A nanobody against an actinomycete antibiotic biosynthesis monooxygenase

A histidine in a surface loop marks this site on the target, an antibiotic biosynthesis monooxygenase from Actinomycetes. Its ring offers a surface for packing and its backbone can form hydrogen bonds, while nearby helices supply charged side chains and strands supply aromatic ones. All structures and binding outcomes described here come from computation, and none from experiment.

Target sequence: MFTVIVTLDVIPDRIDEFLDGLHRNARATLADEPGCLRFDVHRVADAPGRFMLYELYASERAFYDEHRAAPHYAAWRAVADRCVVPGSHVNTFATPAFPEDIPENAPRTDGNA

Starting nanobody sequence: EVQLVESGGGLVQPGRSLTLSCAASGFKFRLYVMGWYRQAPGKQRELVAAIDYRETLYADSVKGRFTISRDNAKNSIYLQMNSLRPEDTALYYCALAKNNFFSPEHLRPAYWGQGTQVTVSS

Modelled complex:
């Protein structure tokens, strides 16, 4: 599994356009990419124009080869270019420390996959 | 620690070609955006080219003349510079960024090499 944590700032006048485009991207990613396990969008506390994304993929390939090639990703890139404060977008890459506790990989009796 | 070591600079005549190399260590190479920047005397450092896993980006002044490439097995990026002009004279830096390059203005390098000098003159 492969984790991408995204942080970014949004140009204040563009927040509605940003959220609409990001919501479409998040929904399409979850619907159309079997390799995307999570795509969660968060508002950062006490920072109204700052957002954090938690993305979880089955593999690095699912992110770099499949997600980045999707038509909804190209549409998202255009929205981000217009709406995101230049230089504020940061990726942090990780792997789960406890992959067995993630719901899509939870083999225990808690009812998650 | 992150280390970026450039090589391949030198003195060349206008219209000739040169290949720059950057050897990278201290991070998982394929995960990050890498690029070439240059700084001429008295000028600000400017983006020349950038590459992630599947996409490349070029400054308008070098499109069609320069090609960036990536070799993940050697943890290296390259800049093939063709049809060199005196205006290409600069100190060329390898750089690593943690952000996407939606456009050149969005790219913010976090780490830099020491630079390699390219001089184009007769």
């Amino acid at each position: 599994m492969f984790t991408v944590i995204v942080t970014l700032d949004v140009i204040p006048d563009r927040i509605d356009e940003f959220l609409d485009g990001l919501h479409r991207n998040a929904r399409a990613t979850l619907a159309d990419e079997p390799g995307c396990l999570r795509f969660d969008v968060h508002r950062v506390a006490d920072a109204p124009g700052r957002f954090m994304l938690y993305e979880l993929y089955a593999s690095e390939r699912a992110f770099y080869d499949e997600h980045r090639a999707a038509p909804h990703y190209a549409a998202w890139r255009a929205v981000a270019d217009r709406c995101v404060v230049p230089g504020s977008h940061v990726n942090t890459f990780a792997t789960p420390a406890f992959p067995e506790d993630i719901p899509e990989n939870a083999p225990r009796t808690d009812g998650n996959a | 620690e992150v280390q970026l070591v450039e090589s391949g600079g030198g003195l060349v005549q206008p219209g000739r070609s040169l290949t720059l190399s950057c050897a990278a260590s201290g991070f998982k190479f394929r995960l990050y955006v890498m690029g070439w920047y240059r700084q001429a005397p008295g000028k600000q450092r400017e983006l020349v080219a950038a590459i992630d896993y599947r996409e490349t980006l070029y400054a308008d002044s070098v499109k069609g003349r320069f090609t960036i490439s990536r070799d993940n097995a050697k943890n290296s990026i390259y800049l093939q510079m063709n049809s060199l002009r005196p205006e290409d004279t600069a100190l060329y830096y390898c750089a690593l960024a943690k952000n996407n390059f939606f456009s050149p203005e969005h790219l913010r390098p976090a780490y830099w090499g020491q630079g390699t000098q390219v001089t184009v003159s007769s």

Residues are numbered sequentially along each chain, without an antibody numbering scheme. In the starting model, the binder's CDR1 loop meets target F2, E60, Y64 and F93, and CDR2 faces target Y64, D65, R68 and R77. CDR3 lies against the target histidine, H89, and its surroundings. Each round mutates the binder and compares the variant with the baseline, the best design so far.

Round 1. R54Q replaces a CDR2 arginine that only grazes target Y64, R68 and A69. Predicted affinity is essentially unchanged, and the baseline stands. The glutamine forms a hydrogen bond to the backbone of target Y64, which may just compensate for whatever the loosely placed positive charge contributed.

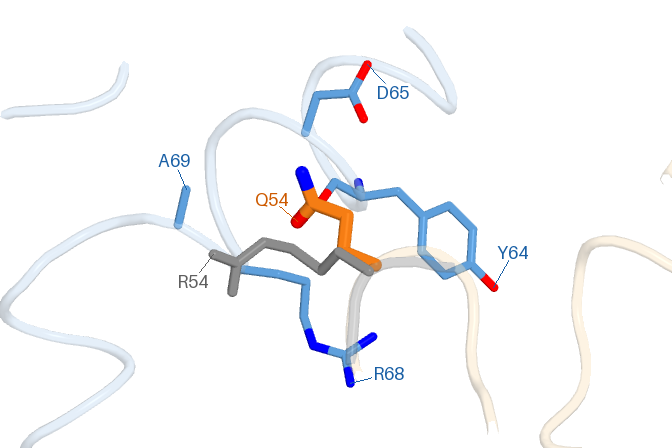
R54Q near target Y64, D65, R68 and A69, with the old side chain in gray, the new one in orange and target residues in blue. Throughout, dashed lines are the polar contacts of just the one model drawn; the text goes by what most predictions agree on, which may be fewer bonds.

Round 2. F102H alters a CDR3 phenylalanine that rests against target A80, D81 and H89. Predicted affinity decreases, so phenylalanine stays. The variant cannot be placed reliably on the target. Histidine is smaller and more polar, and probably makes a poorer packing partner for this surface.

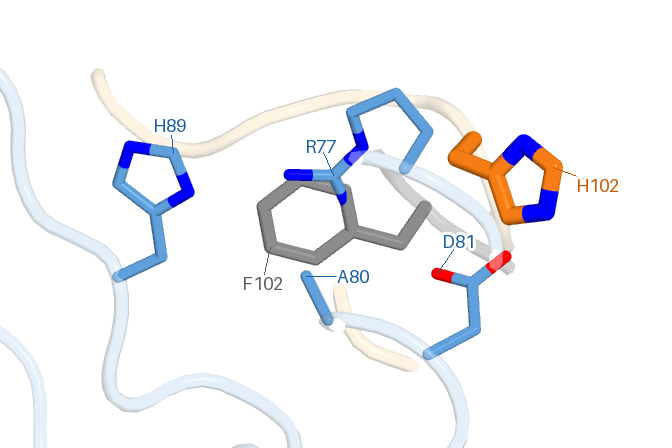
F102H beside target R77, A80, D81 and H89.

Round 3. N100D+H106Y changes two CDR3 residues. Binder N100 hydrogen-bonds to target R68 and N91 and meets H89 through packing and a backbone hydrogen bond. Binder H106 lies against target V84 and P86 and bonds backbone to backbone with G87. The pair decreases predicted affinity and is dropped. No dependable pose emerges, and either the added charge or the larger ring could be responsible.

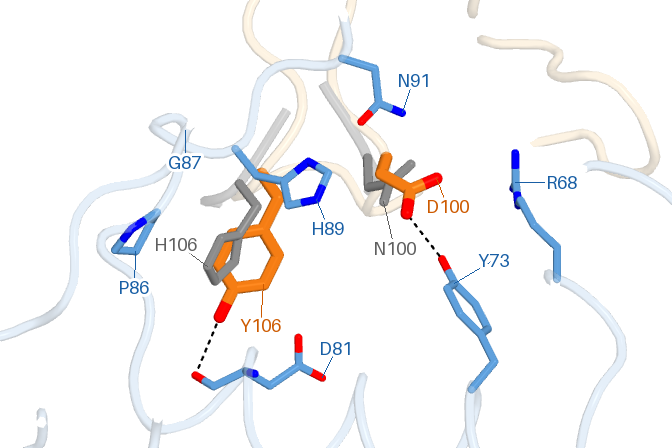
N100D+H106Y among target R68, D81, P86, G87, H89 and N91.

Round 4. F101L+E105K also falls in CDR3, where F101 makes a backbone hydrogen bond with target R77 and E105 brushes target P86 and G87. Predicted affinity increases, and this variant becomes the baseline. L101 nestles against target A80 and H89, with a backbone hydrogen bond to the latter. K105 lies along target D81 and P86 and hydrogen-bonds to the D81 backbone. Meanwhile, binder K98 loses its backbone bond with target N91, and binder N100 loses its packing and backbone bond with target H89. Leucine may fit better here, and lysine should suit an acidic neighbour better than glutamate does, but neither can be credited alone.

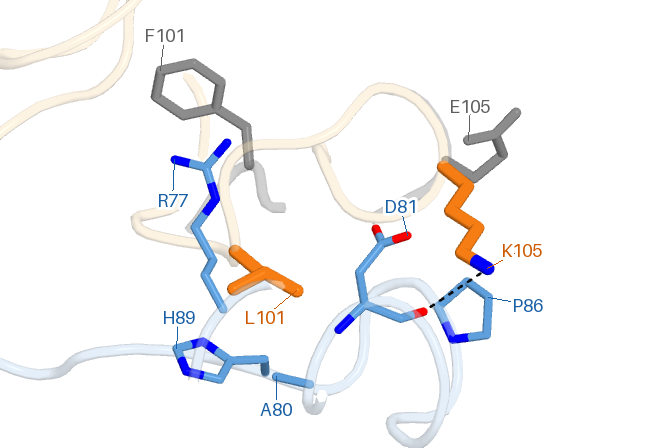
F101L+E105K with target R77, A80, D81, P86 and H89.

Round 5. R30W replaces a CDR1 arginine that, in this baseline, makes only glancing contact with target Y64. Predicted affinity decreases sharply, and the mutation is discarded. The modelled placement is uncertain, and so light a contact does not explain the loss. Tryptophan may be too bulky, or the positive charge may matter near target E60, this arginine's salt-bridge partner in the starting model.

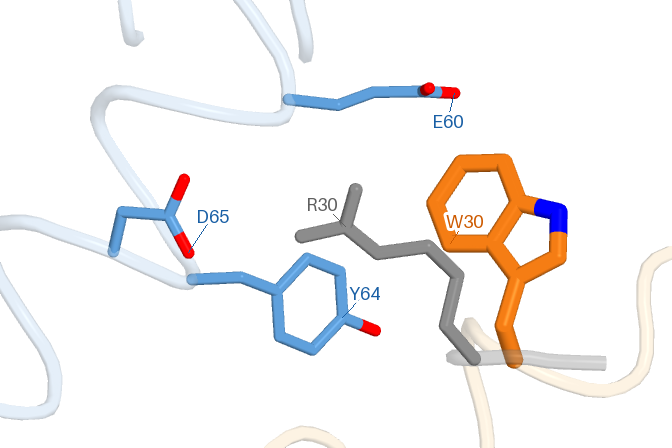
R30W near target E60, Y64 and D65.

Round 6. R30I+L101S changes the same arginine together with the CDR3 leucine that sits against target A80 and H89. A large decrease in predicted affinity leaves the baseline in place. There is no trustworthy pose to inspect. Serine would offer little of leucine's nonpolar surface, though the lost charge at binder position 30 could matter as much.

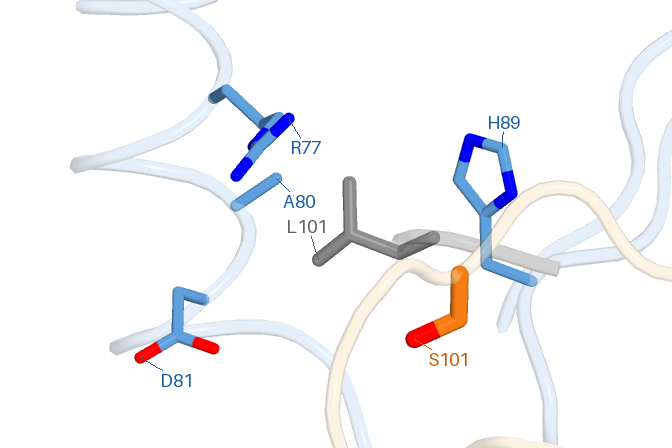
L101S, overlaid on the earlier design's pose, with target R77, A80, D81 and H89.

Round 7. H106Y, now made alone, replaces a histidine that in this baseline packs against target D81, V84 and P86 and hydrogen-bonds to the D81 backbone. Predicted affinity decreases steeply, and histidine is retained. Although the new contacts are unresolved, tyrosine is plausibly too long to reproduce the hydrogen bond within the same space.

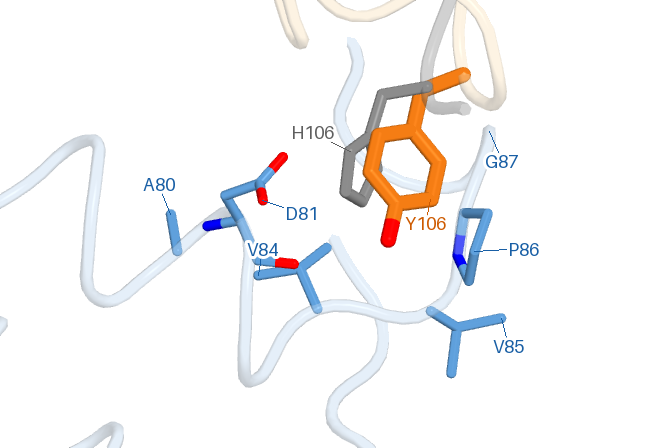
H106Y, superimposed on the earlier design's pose, among target D81, V84, P86 and G87.

Round 8. E55Y+S103R replaces a CDR2 glutamate salt-bridged to target R77 and a CDR3 serine hydrogen-bonded to target D81. Together the mutations greatly decrease predicted affinity, and neither is kept. The model settles on no clear arrangement. Tyrosine gives up a complementary charge, while arginine may overfill a space suited to serine, and the two effects cannot be separated.

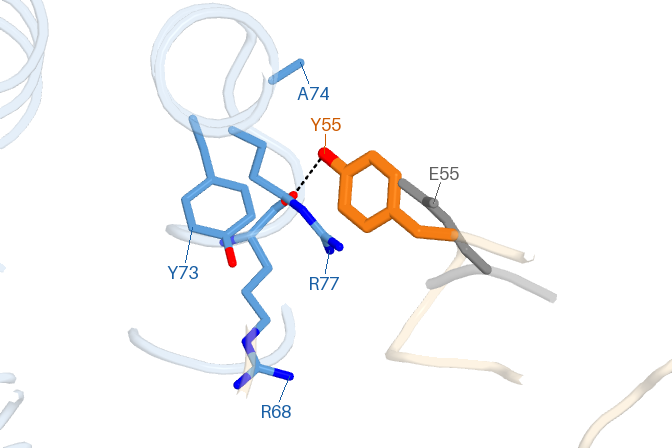
E55Y beside target R68, Y73, A74 and R77.

Round 9. R108Q alters a CDR3 arginine that hydrogen-bonds to the backbone of target P86 and leans on G87. Predicted affinity holds about level, so the baseline keeps arginine. Glutamine merely skims target G87, which suggests that the hydrogen bond is dispensable in this design.

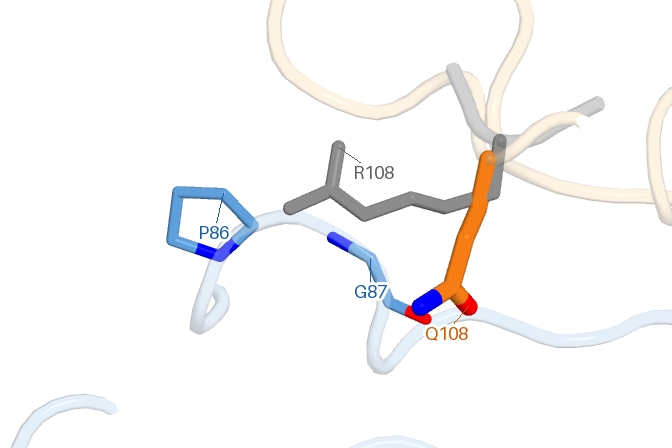
R108Q next to target P86 and G87.

Round 10. H106F returns to the binder histidine lodged against target D81, V84 and P86. Predicted affinity decreases markedly, and the variant is set aside. Its position on the target is uncertain, but phenylalanine lacks tyrosine's hydroxyl, so that group alone is unlikely to explain round 7. Both replacements enlarge the ring and remove its hydrogen-bonding nitrogens.

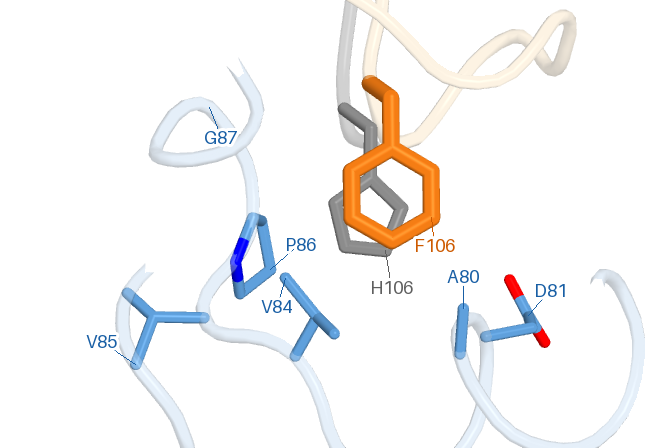
H106F among target A80, D81, V84, V85, P86 and G87.

Round 11. L31F+S103N changes the CDR1 leucine that packs against target F2, Y64 and F93, with a backbone hydrogen bond to Y64, and the serine bonded to target D81. The result is a large decrease in predicted affinity, and both original residues remain. No reliable complex is obtained. Each mutation adds bulk, so crowding at either position is a reasonable guess.

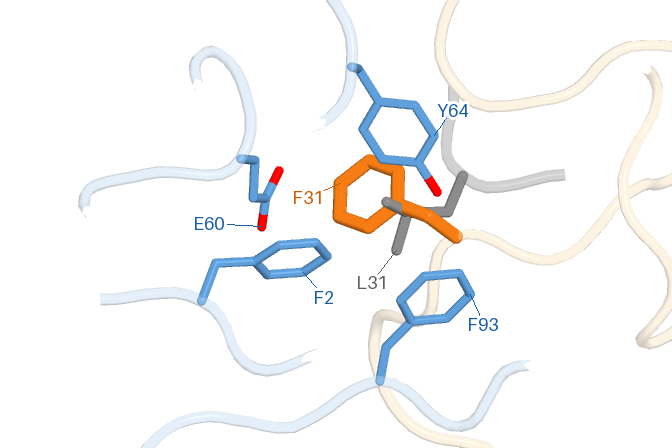
L31F with target F2, E60, Y64 and F93.

Round 12. R54L+L101T replaces the CDR2 arginine, which now rests on target R68 and A69, and the leucine against target A80 and H89. Predicted affinity decreases strongly, and the baseline is unchanged. With the pose in doubt, the cause remains open. Leucine removes a charge near target D65, while threonine, like serine in round 6, shortens binder residue 101 and makes it polar.

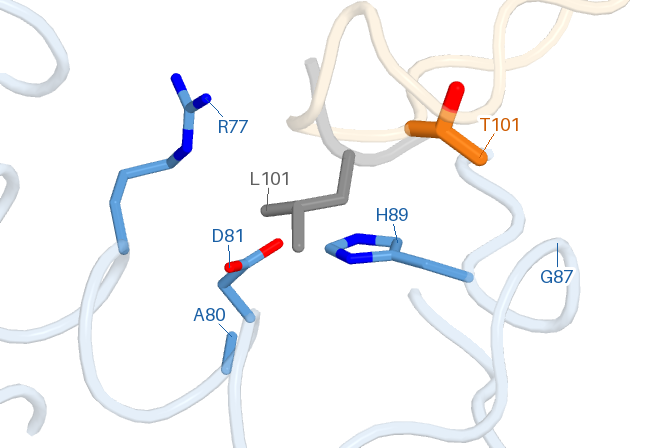
L101T near target R77, A80, D81, G87 and H89.

Round 13. D52W replaces a CDR2 aspartate that forms a salt bridge with target R68. The mutation sharply decreases predicted affinity and is not carried forward. The variant has no well-defined placement. Tryptophan cannot supply the negative charge, and its large ring may also obstruct the loop's approach.

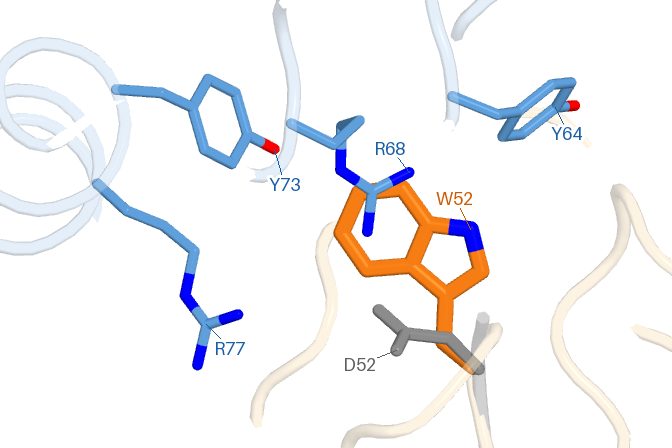
D52W, laid onto the earlier design's pose, with target Y64, R68, Y73 and R77.

Round 14. R54K exchanges the arginine lying against target R68 and A69 for another basic residue. Predicted affinity increases, and lysine joins the baseline. It forms a salt bridge with target D65. Its slimmer tip may reach that carboxylate more readily than arginine's does, whereas the neutral glutamine of round 1 has no charge to offer.

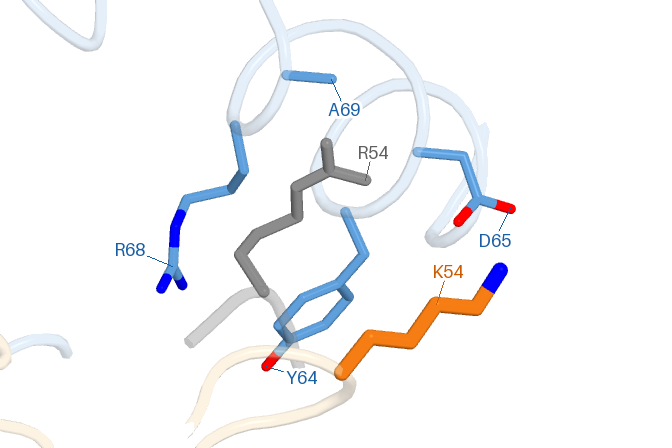
R54K beside target Y64, D65, R68 and A69.

Round 15. R108S shortens the arginine that touches target G87 and bonds to the P86 backbone. Predicted affinity decreases by a wide margin, so arginine stays. Serine scarcely reaches target G87, and binder K98 gains packing against target V90. These contacts do not explain the result, since glutamine gives up the same interactions at no evident cost. Side-chain length may matter, although the baselines also differ.

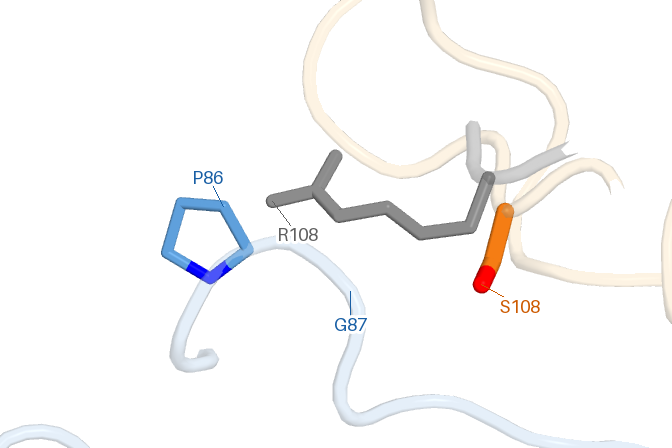
R108S next to target P86 and G87.

Round 16. K28T replaces a CDR1 lysine that is salt-bridged to target E60. An increase in predicted affinity makes this variant the baseline. Threonine has no persistent contact with the target. Elsewhere, binder L101 gains packing against target R77, while binder K54 loses its bridge to target D65. The contacts give no clear explanation, but removing the lysine may leave target E60 freer for binder R30, which pairs with it in the new model.

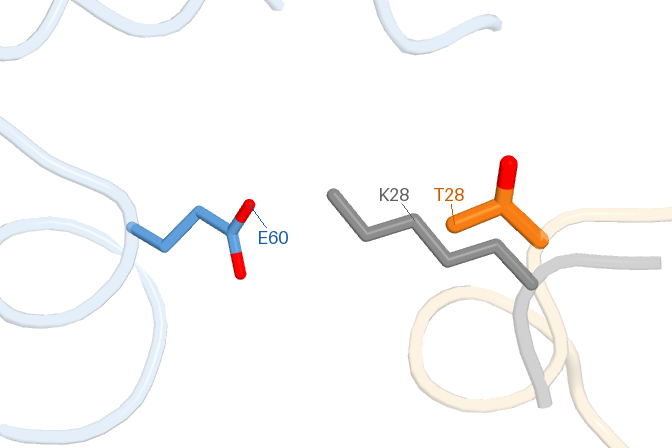
K28T near target E60.

Round 17. R30A+H106L replaces that arginine, bridged to target E60, and the histidine held against target D81, V84 and P86. Predicted affinity decreases greatly, and the pair is rejected. No secure pose results. Alanine cannot form the salt bridge and leucine's side chain cannot hydrogen-bond to the target D81 backbone, so either loss, or both, may contribute.

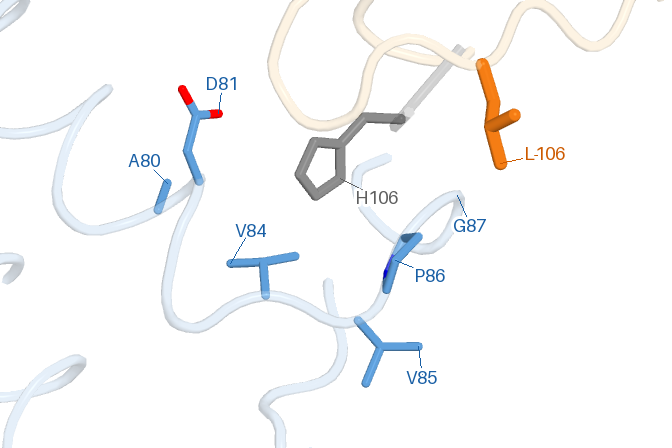
H106L among target A80, D81, V84, V85, P86 and G87.

The highest-ranked design of the series carries K28T+R54K+F101L+E105K. Its predicted affinity is far above that of the starting nanobody, and its interface is modelled with confidence.

Final nanobody sequence: EVQLVESGGGLVQPGRSLTLSCAASGFTFRLYVMGWYRQAPGKQRELVAAIDYKETLYADSVKGRFTISRDNAKNSIYLQMNSLRPEDTALYYCALAKNNLFSPKHLRPAYWGQGTQVTVSS

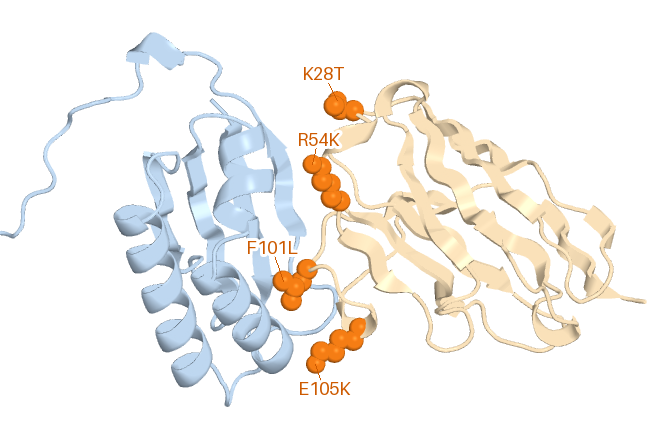
The final complex, with the target in pale blue, the binder in pale orange and the side chains that differ from the start as orange spheres.

Against this target, the predictions favor a CDR3 that combines close packing with polar contacts. Binder L101 provides a nonpolar side chain against target R77, A80, D81 and H89, while binder N99 and N100 hydrogen-bond to the target backbone at N91 and H89, respectively. Target D81 is met by a small hydroxyl at binder position 103, a positive charge at 105 and a histidine at 106, which also covers target V84 and P86. The benefit of L101 and K105 is seen only as a pair. At binder position 108, a long polar side chain, arginine or glutamine, appears preferable to serine.

In the other loops, the predictions favor complementary charges beside a hydrophobic patch. Acidic binder residues at 52 and 55 face target R68 and R77, binder R30 pairs with target E60, and binder Y53 contacts target Y64 and D65. Binder L31 fits against the aromatic cluster of target F2, Y64 and F93. Threonine is preferred to lysine at binder position 28, and lysine to arginine at 54, although neither keeps a steady contact in the final model, so a salt bridge alone is a poor guide to a residue's value.

The changes to avoid, on these predictions, are tryptophan at binder position 30 or 52, a larger aromatic ring at 106, histidine at 102 and serine at 108. Small polar residues at 101, bulkier ones at 31, 55 or 103, and aspartate at 100 also warrant caution, though each is tested only alongside another mutation.